Mutating a minibinder against a bacterial 3-dehydroquinate dehydratase

Target, 3-dehydroquinate dehydratase: MVRLDIMKILVLEGPNLNMVGIRETETYGGISSSDQKSSIDAWAKSKDISLTFKNISEEGSIVDCINDSAVLFEALIINPGALSHSSFSIRDALKGLAIPVVEVHLSAVHSRDESWRKQLVTADAGQPVISGFGFEGYKMAIRFLTDS

Starting binder: MLYYAYIIVGGLIVEVELRKNDDDDDDVPGVIYVRKDPDEPIEPVEVDDNLDELLDVTLEIAKELLR

Structure prediction before any mutation:
């Protein structure tokens, strides 16, 4: 029997994530995006959580991935990138999804004085949004989904 | 150095002001502001021990808003 208590989470990233460079750019304390994700993956494994990272640029393919995610995964963490400001198709897909969702942005995308709904079309689907914590935001999303 | 970050839950905002030292230390003190309405006063909760505690408190506040 395979381990029955492993929680499977999809981390889906959209296009134009400015801080996604791996070898040419040092960000968030000089650590590459790949190293940050590897660190998060190791941490999640220690908690019996299996992460799958996908980066998809095409809006329609992101929608298909969202719609199919409930078959293979128990939760979705989505960083829609630039599409967060414009994609009603992603919003509608998220709104119909039967598994828990958390939306993550590495940098702050909401100004204090403006409605977050005007800034984040995707967030209108109603899921929690974690913004501005850098790659730590993915870890926070996992904790939000898994802690009591 | 000062960073702003947010958790949005149920239309409410948990705003976090992070203060980072230049020495790459993970012990970053911060202040958590909880705002139910853009026009209401922010009541700060100060967390000055380390980043892990700040994030723990931030997440607990966000989860409480969902209950």
């Amino acid at each position: 029997m395979v381990r029955l208590d492993i929680m499977k989470i999809l981390v889906l990233e959209g296009p134009n994530l400015n801080m996604v460079g791996i070898r040419e750019t040092e960000t968030y304390g000089g650590i590459s995006s790949s190293d940050q994700k590897s660190s998060i993956d190791a941490w999640a494994k220690s908690k019996d959580i299996s992460l799958t990272f996908k980066n998809i640029s095409e809006e329609g393919s992101i929608v298909d991935c969202i719609n199919d995610s409930a078959v293979l995964f128990e939760a979705l963490i989505i960083n829609p990138g630039a599409l967060s400001h414009s994609s009603f198709s992603i919003r509608d897909a998220l709104k119909g999804l039967a598994i828990p969702v958390v939306e993550v942005h590495l940098s702050a995308v909401h100004s204090r004085d403006e409605s977050w709904r005007k800034q984040l079309v995707t967030a209108d689907a109603g899921q929690p949004v974690i913004s501005g914590f850098g790659f730590e935001g993915y870890k926070m999303a996992i904790r939000f989904l898994t802690d009591s | 150095m000062l960073y702003y970050a947010y958790i949005i839950v149920g239309g409410l905002i948990v705003e976090v002001e992070l203060r980072k030292n230049d020495d790459d230390d993970d012990d970053v003190p911060g202040v958590i502001y909880v705002r139910k309405d853009p026009d209401e006063p922010i009541e700060p909760v100060e967390v000055d021990d380390n980043l892990d505690e700040l994030l723990d408190v931030t997440l607990e506040i966000a989860k409480e808003l969902l209950r």

All structures here, and all judgments of whether a mutation helps, hurts or preserves binding, are computed rather than measured.

1. The first variant is E15R/L59A. Binder E15, on the second strand, lies against target R112, while L59, on the helix, rests on target M140, R143 and F144. Predicted affinity falls sharply from the starting design, and no reliable complex emerges. Alanine probably leaves a hydrophobic patch uncovered, and the new arginine may repel R112; either could be responsible.

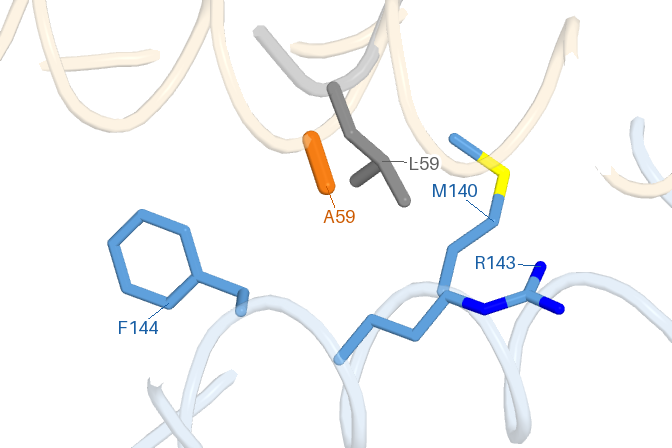
L59A beside target M140, R143 and F144, with the old side chain gray, the new one orange and target residues blue. The close-ups each come from a single predicted structure, whose polar contacts are dashed; the text follows the consensus of the predictions, so the two can differ.

2. In L18F/L59V/A62D, the binder's L18 has no consistent partner, L59 covers the target's M140/R143/F144 patch, and A62 grazes F144. The variant badly underperforms in silico, without a dependable binding mode. Valine may be too short for the patch, and aspartate would bring a charge next to an aromatic ring.

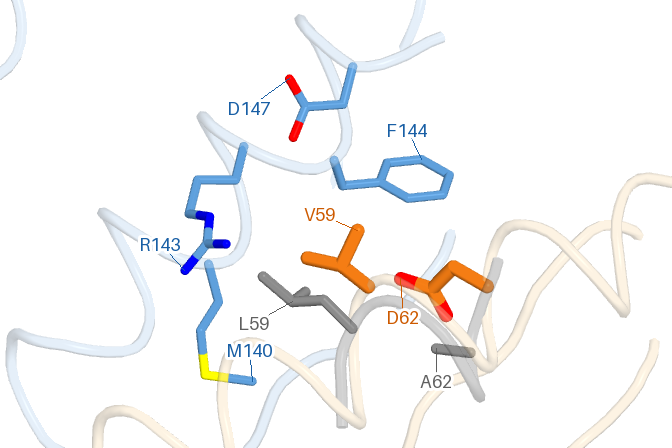
L59V and A62D with target M140, R143, F144 and D147.

3. A5K/R35E/L59A shortens the same helix leucine and alters two strand residues: A5, which sits against target G132 and F133, and R35, near the like-charged target R112. By the model, this variant is far less likely to bind, and its placement is uncertain. Lysine may not fit where alanine did. Every variant that shrinks L59 has done poorly, though always alongside other mutations.

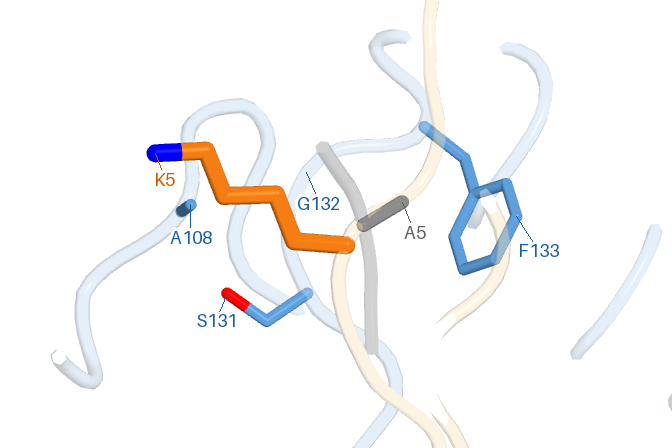
A5K, laid onto the earlier design's pose, near target A108, S131, G132 and F133.

4. Next comes A5S/Y6F/G11A. Binder A5 meets target G132 and F133, and loop residue G11 brushes target W116. Binder Y6 touches target A108 and H110, hydrogen-bonds to the H110 backbone and pairs main chains with S131. The set is predicted to destabilize the complex severely, leaving no trustworthy pose. A polar serine, a missing tyrosine hydroxyl and a less flexible turn are all candidates that this variant cannot separate.

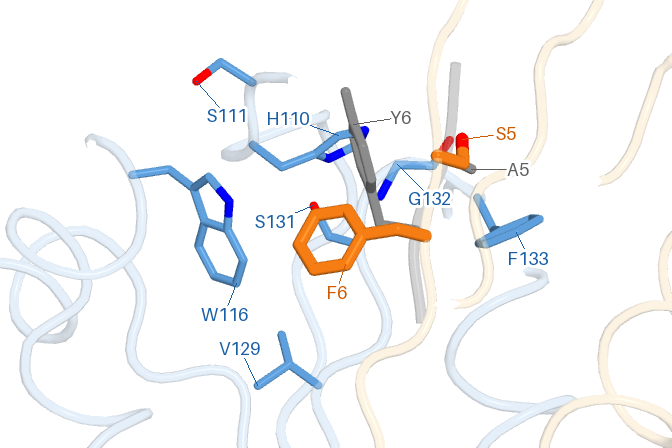
Y6F and A5S among target H110, W116, V129, S131, G132 and F133.

5. I7V/L55K changes two hydrophobic binder residues: I7 lies on target I130 and F133, and L55 on F133, E136 and M140. Predicted affinity falls, and the starting design remains the current lead. Both replacements keep their partners, but binder V16 loses F133, while binder Y3 and Y4 pick up target G132 and A108. Valine may fill the space less well, and lysine's charge may suit F133 and M140 poorly despite the nearby glutamate.

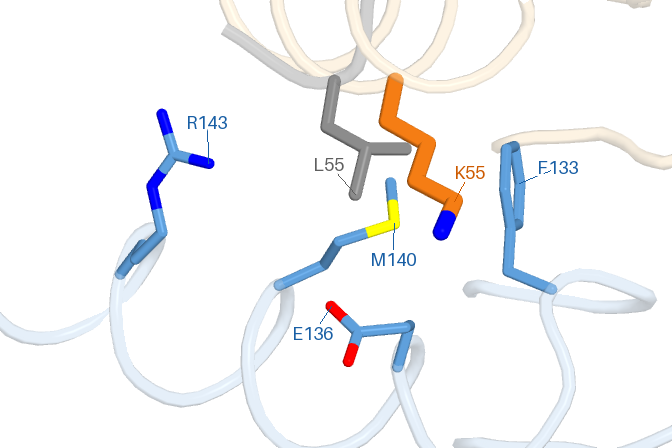
L55K with target F133, E136, M140 and R143.

6. In Y6F/I8K/L12W, binder Y6 starts against target A108 and H110, I8 lies on W116 and V129, and L12 has no regular contact. The variant outperforms the starting design in silico, and all three mutations carry into the current lead. F6 now sits against target W116, R117, V129 and S131, while binder M1 and Y3 take up H110. K8 gives up side-chain packing, and W12 finds no partner. Both backbone pairings, position 6 with S131 and 8 with V129, survive. Plausibly the phenyl ring takes over the hydrophobic surface that I8 covered. Y6F was also in variant 4, so its companions evidently matter.

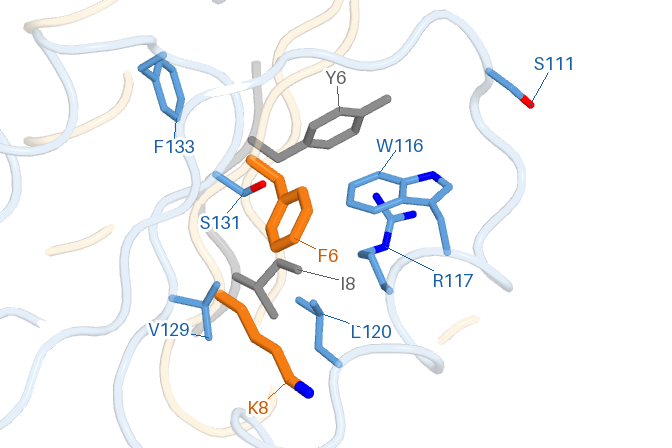
Y6F and I8K near target S111, W116, R117, V129 and S131.

7. F6H/E15F/L51T replaces the binder's ring on target W116, R117, V129 and S131, its glutamate bridging R112 and R117, and a helix leucine with no persistent contact. Predicted affinity drops steeply below the current lead's, and the model cannot place the binder with confidence. Histidine is probably too polar for that site, and phenylalanine cannot form the salt bridges.

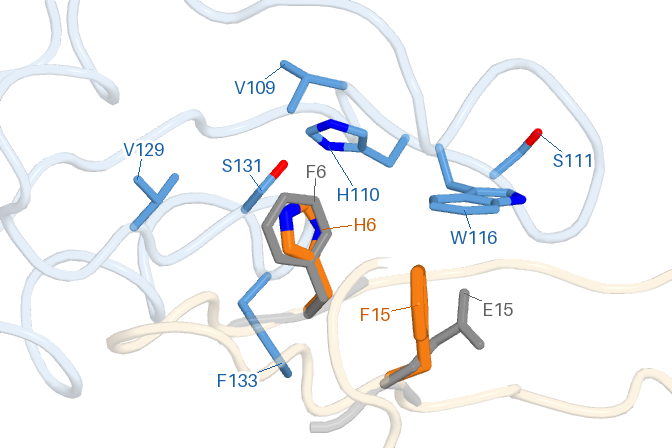
F6H and E15F with target H110, S111, W116, V129 and S131.

8. D49K/K63I/L66S alters a binder loop and the helix's far end. D49 has no stable partner, K63 lies on target F144 and forms a salt bridge with D147, and L66 also touches F144. The variant is more likely to bind, by the model, and becomes the current lead with all three mutations. I63 contacts F144, D147 and S148, S66 still reaches F144, and K49 stays unengaged. Binder I13 gains target W116, and binder R67 hydrogen-bonds to the D147 backbone. Hydrophobic packing at 63 may be worth more than an exposed salt bridge, although that mutation is not tested alone.

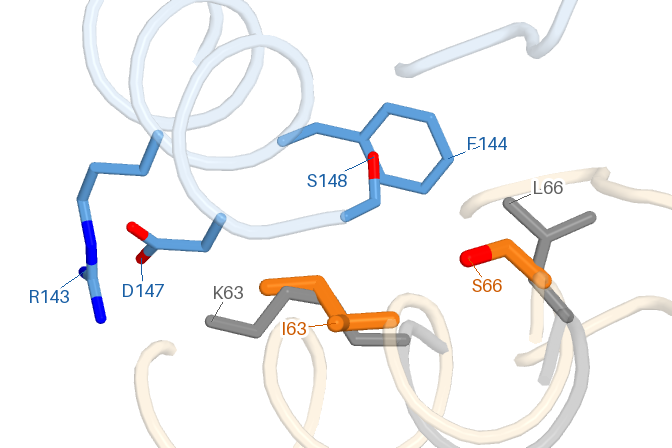
K63I and L66S beside target R143, F144, D147 and S148.

9. With F6M/K20F/I63V, the binder residues at stake are F6, on target W116, V129 and S131; K20, glancing off I22 and T25; and I63, on F144, D147 and S148. The variant underperforms the current lead in silico. M6 loses V129, F20 finds no partner, and V63 keeps the isoleucine's neighbors. Binder Y3 and Y4 also let go of target H110 and V109. A flexible methionine may anchor the first strand less well than a flat ring.

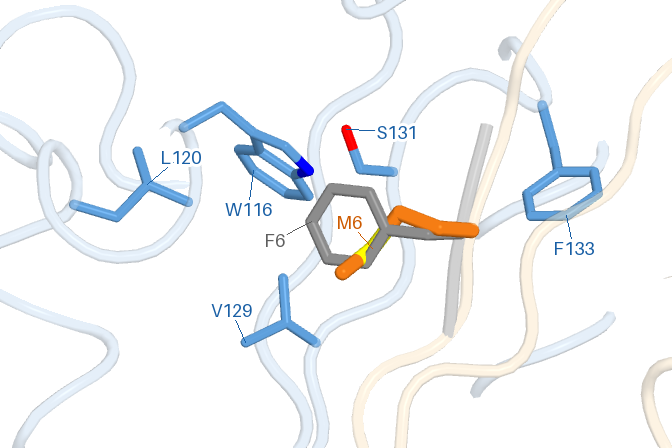
F6M among target W116, L120, V129, S131 and F133.

10. A5L/I7V stays within the binder's first strand, where A5 touches target I22, G132 and F133, and I7 touches I130 and F133. A large destabilization of the complex is predicted. L5 keeps G132 and F133 but not I22, and V7 keeps its partners. On the next strand, binder E15 and V16 lose target W116 and F133. Leucine may be too bulky so near the target backbone, but I7V, also present in variant 5, could share the blame.

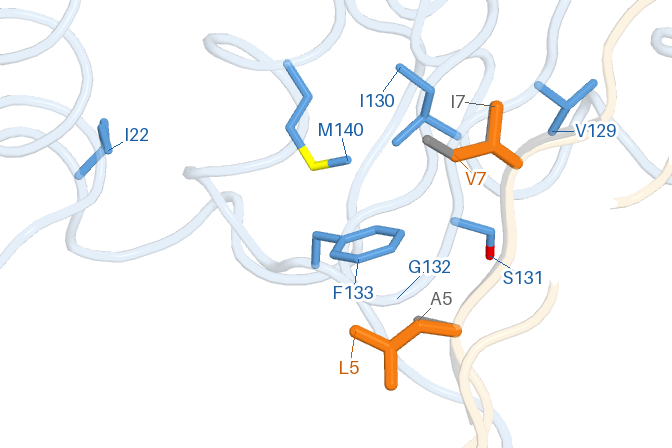
A5L and I7V with target I22, I130, S131, G132 and F133.

11. In E15N/Y33R/I63Q, binder E15 starts on target W116 and in a salt bridge with R112, Y33 has no lasting contact, and I63 lies on F144, D147 and S148. By the model, binding becomes less likely. N15 hydrogen-bonds to target R117, R33 sits near the like-charged R112, and Q63 retains only F144. Binder E17 and R35 gain salt bridges to target R112 and E114, which apparently do not offset the lost packing and added repulsion.

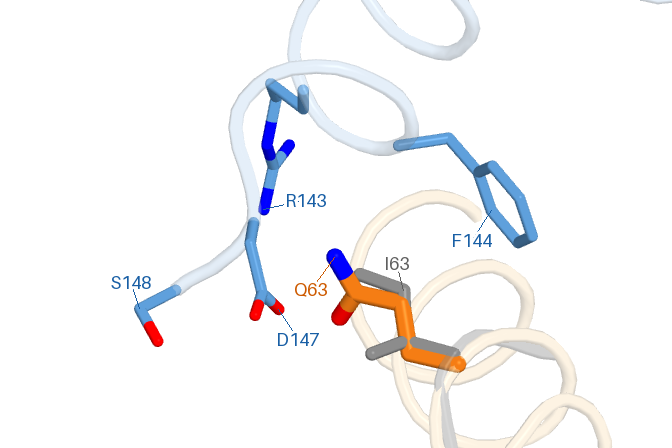
I63Q beside target R143, F144, D147 and S148.

12. K20F/R35G/L55F replaces binder K20, at the fringe of target I22 and T25; R35, close to the positive R112 and R117; and L55, on F133 and E136. Predicted affinity is essentially unchanged, so the current lead stands. F55 adds target M140, F20 and G35 have no regular partners, and some packing on target I22 and V109 disappears. Position 55 seems to accept an aromatic ring, though gains and losses may be cancelling.

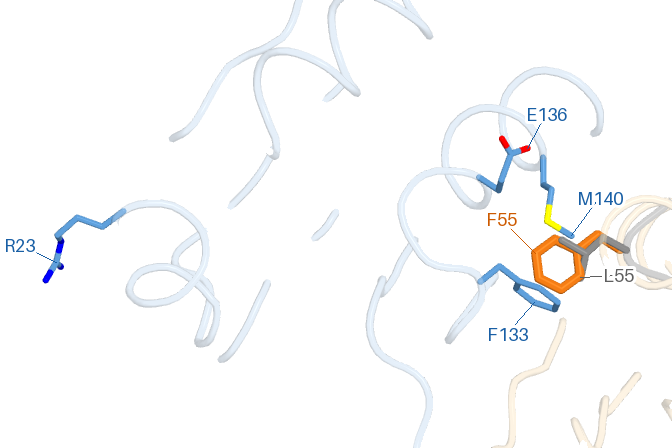
L55F with target R23, F133, E136 and M140.

13. Y33W/I42E/L59W changes two binder residues without consistent contacts, Y33 and I42, together with L59 on target M140, R143 and F144. The variant does far worse than the current lead in silico. W33 lies on target R112, E42 forms a salt bridge with it, and W59 keeps the leucine's partners. However, binder D56 loses its bridge to target R143, and binder E15 leaves W116. Tryptophan may be too large at 59 for the helix to seat properly.

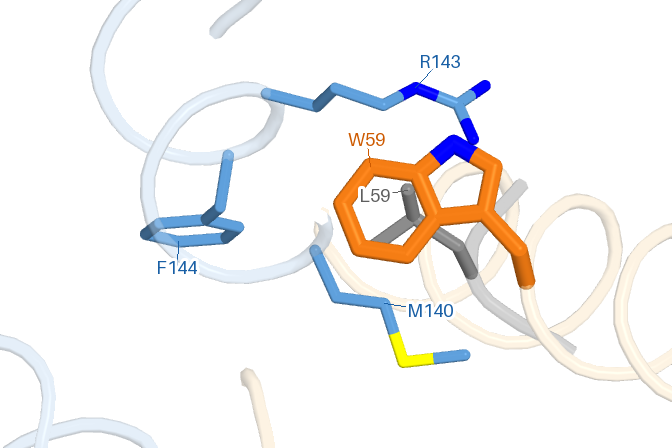
L59W against target M140, R143 and F144.

14. Y33E/I42W/D56W revisits the same two unengaged binder positions and replaces D56, the salt-bridge partner of target R143. The mutations are predicted to destabilize the complex. E33 bridges to target R112 and W42 lies against it, while W56 merely rests on R143. Packing on target V109 and I22 is also lost. As in variant 13, new contacts with R112 do not seem to compensate when the R143 bridge goes.

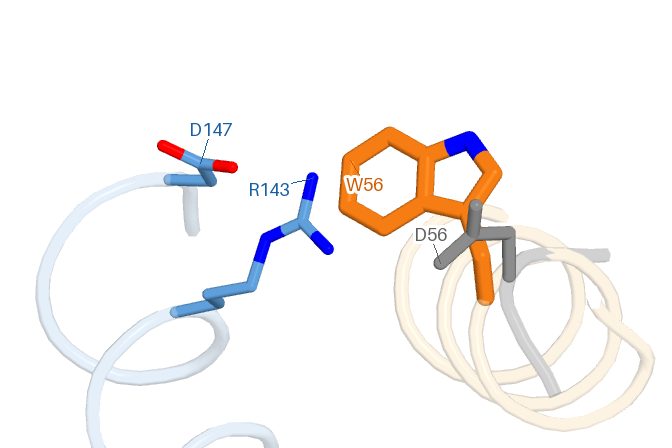
D56W near target R143 and D147.

15. R35F/D48V concerns two binder strand residues: R35, near the like charges of target R112 and R117, and D48, with no steady partner. Predicted affinity rises, and both mutations join the current lead. F35 lies on target W116, binder E17 bridges to target R112, and binder P41 leans on that arginine. V48 remains unengaged. Removing the charge with glycine brought no net gain in variant 12, so the aromatic contact may be what counts, though valine could also help by favoring its strand.

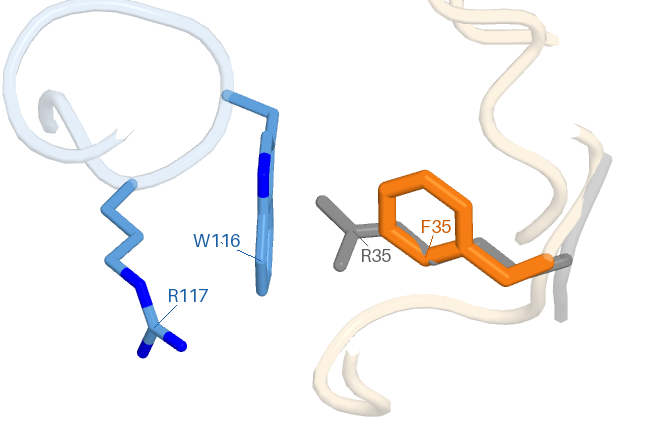
R35F beside target W116 and R117.

16. In Y3T/E40D/P41E, binder Y3 starts on target A108 and H110, E40 in a salt bridge with R117, and P41 on R112. The variant performs about as well in silico, and the current lead is kept. T3 touches target I22 and hydrogen-bonds to H110, D40 and E41 lose their partners, and binder P38 gains target W116. These peripheral contacts appear interchangeable.

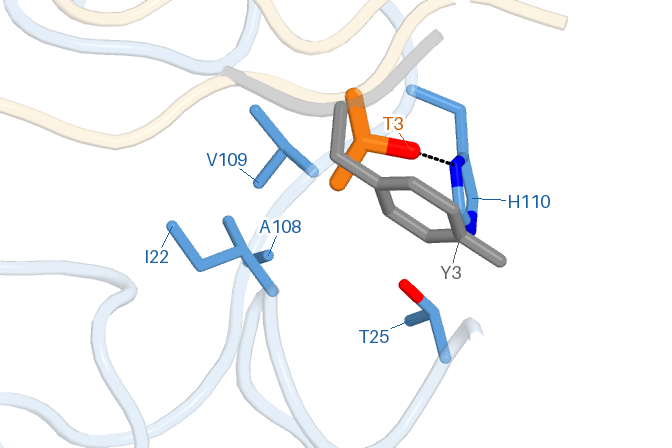
Y3T with target I22, T25, A108, V109 and H110.

The best design overall is variant 15, which carries Y6F/I8K/L12W/R35F/D48V/D49K/K63I/L66S. Its interface is modelled with confidence, and it is predicted to bind far better than the starting design.

Final binder: MLYYAFIKVGGWIVEVELRKNDDDDDDVPGVIYVFKDPDEPIEPVEVVKNLDELLDVTLEIAIELSR

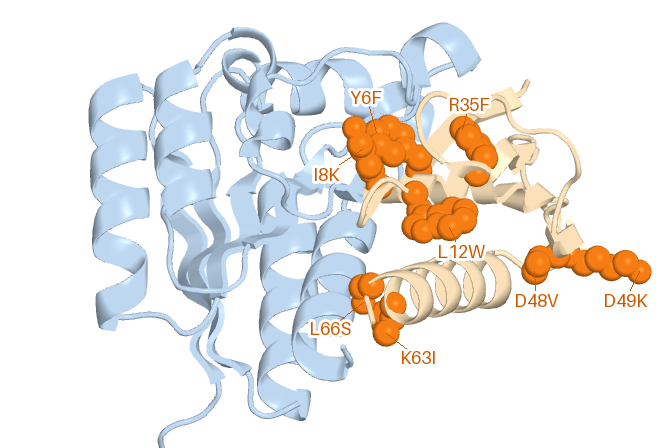
The final complex, with the target pale blue, the binder pale orange and side chains that differ from the start as orange spheres.

The predictions favor a binder whose first strand pairs with the target backbone, through positions 4, 6 and 8 to target V109, S131 and V129. Along that strand they favor a small alanine at 5 against target G132 and F133, phenylalanine at 6 by W116 and V129, and isoleucine at 7 on I130 and F133. Binder F35 and I13 add cover for W116, while acidic binder residues, notably E15 and E17, complement target R112.

On the binder's helix, the model prefers leucine or phenylalanine at 55 by target F133, aspartate at 56 for R143, leucine at 59 on M140 and F144, and isoleucine at 63 by F144. Since mutations always came in groups, each preference is an inference. The predictions argue against larger or polar residues at 5, shrinking or enlarging L59, polar replacements at 6 or 63, positive charge near target R112, and giving up these central contacts for new ones at the rim.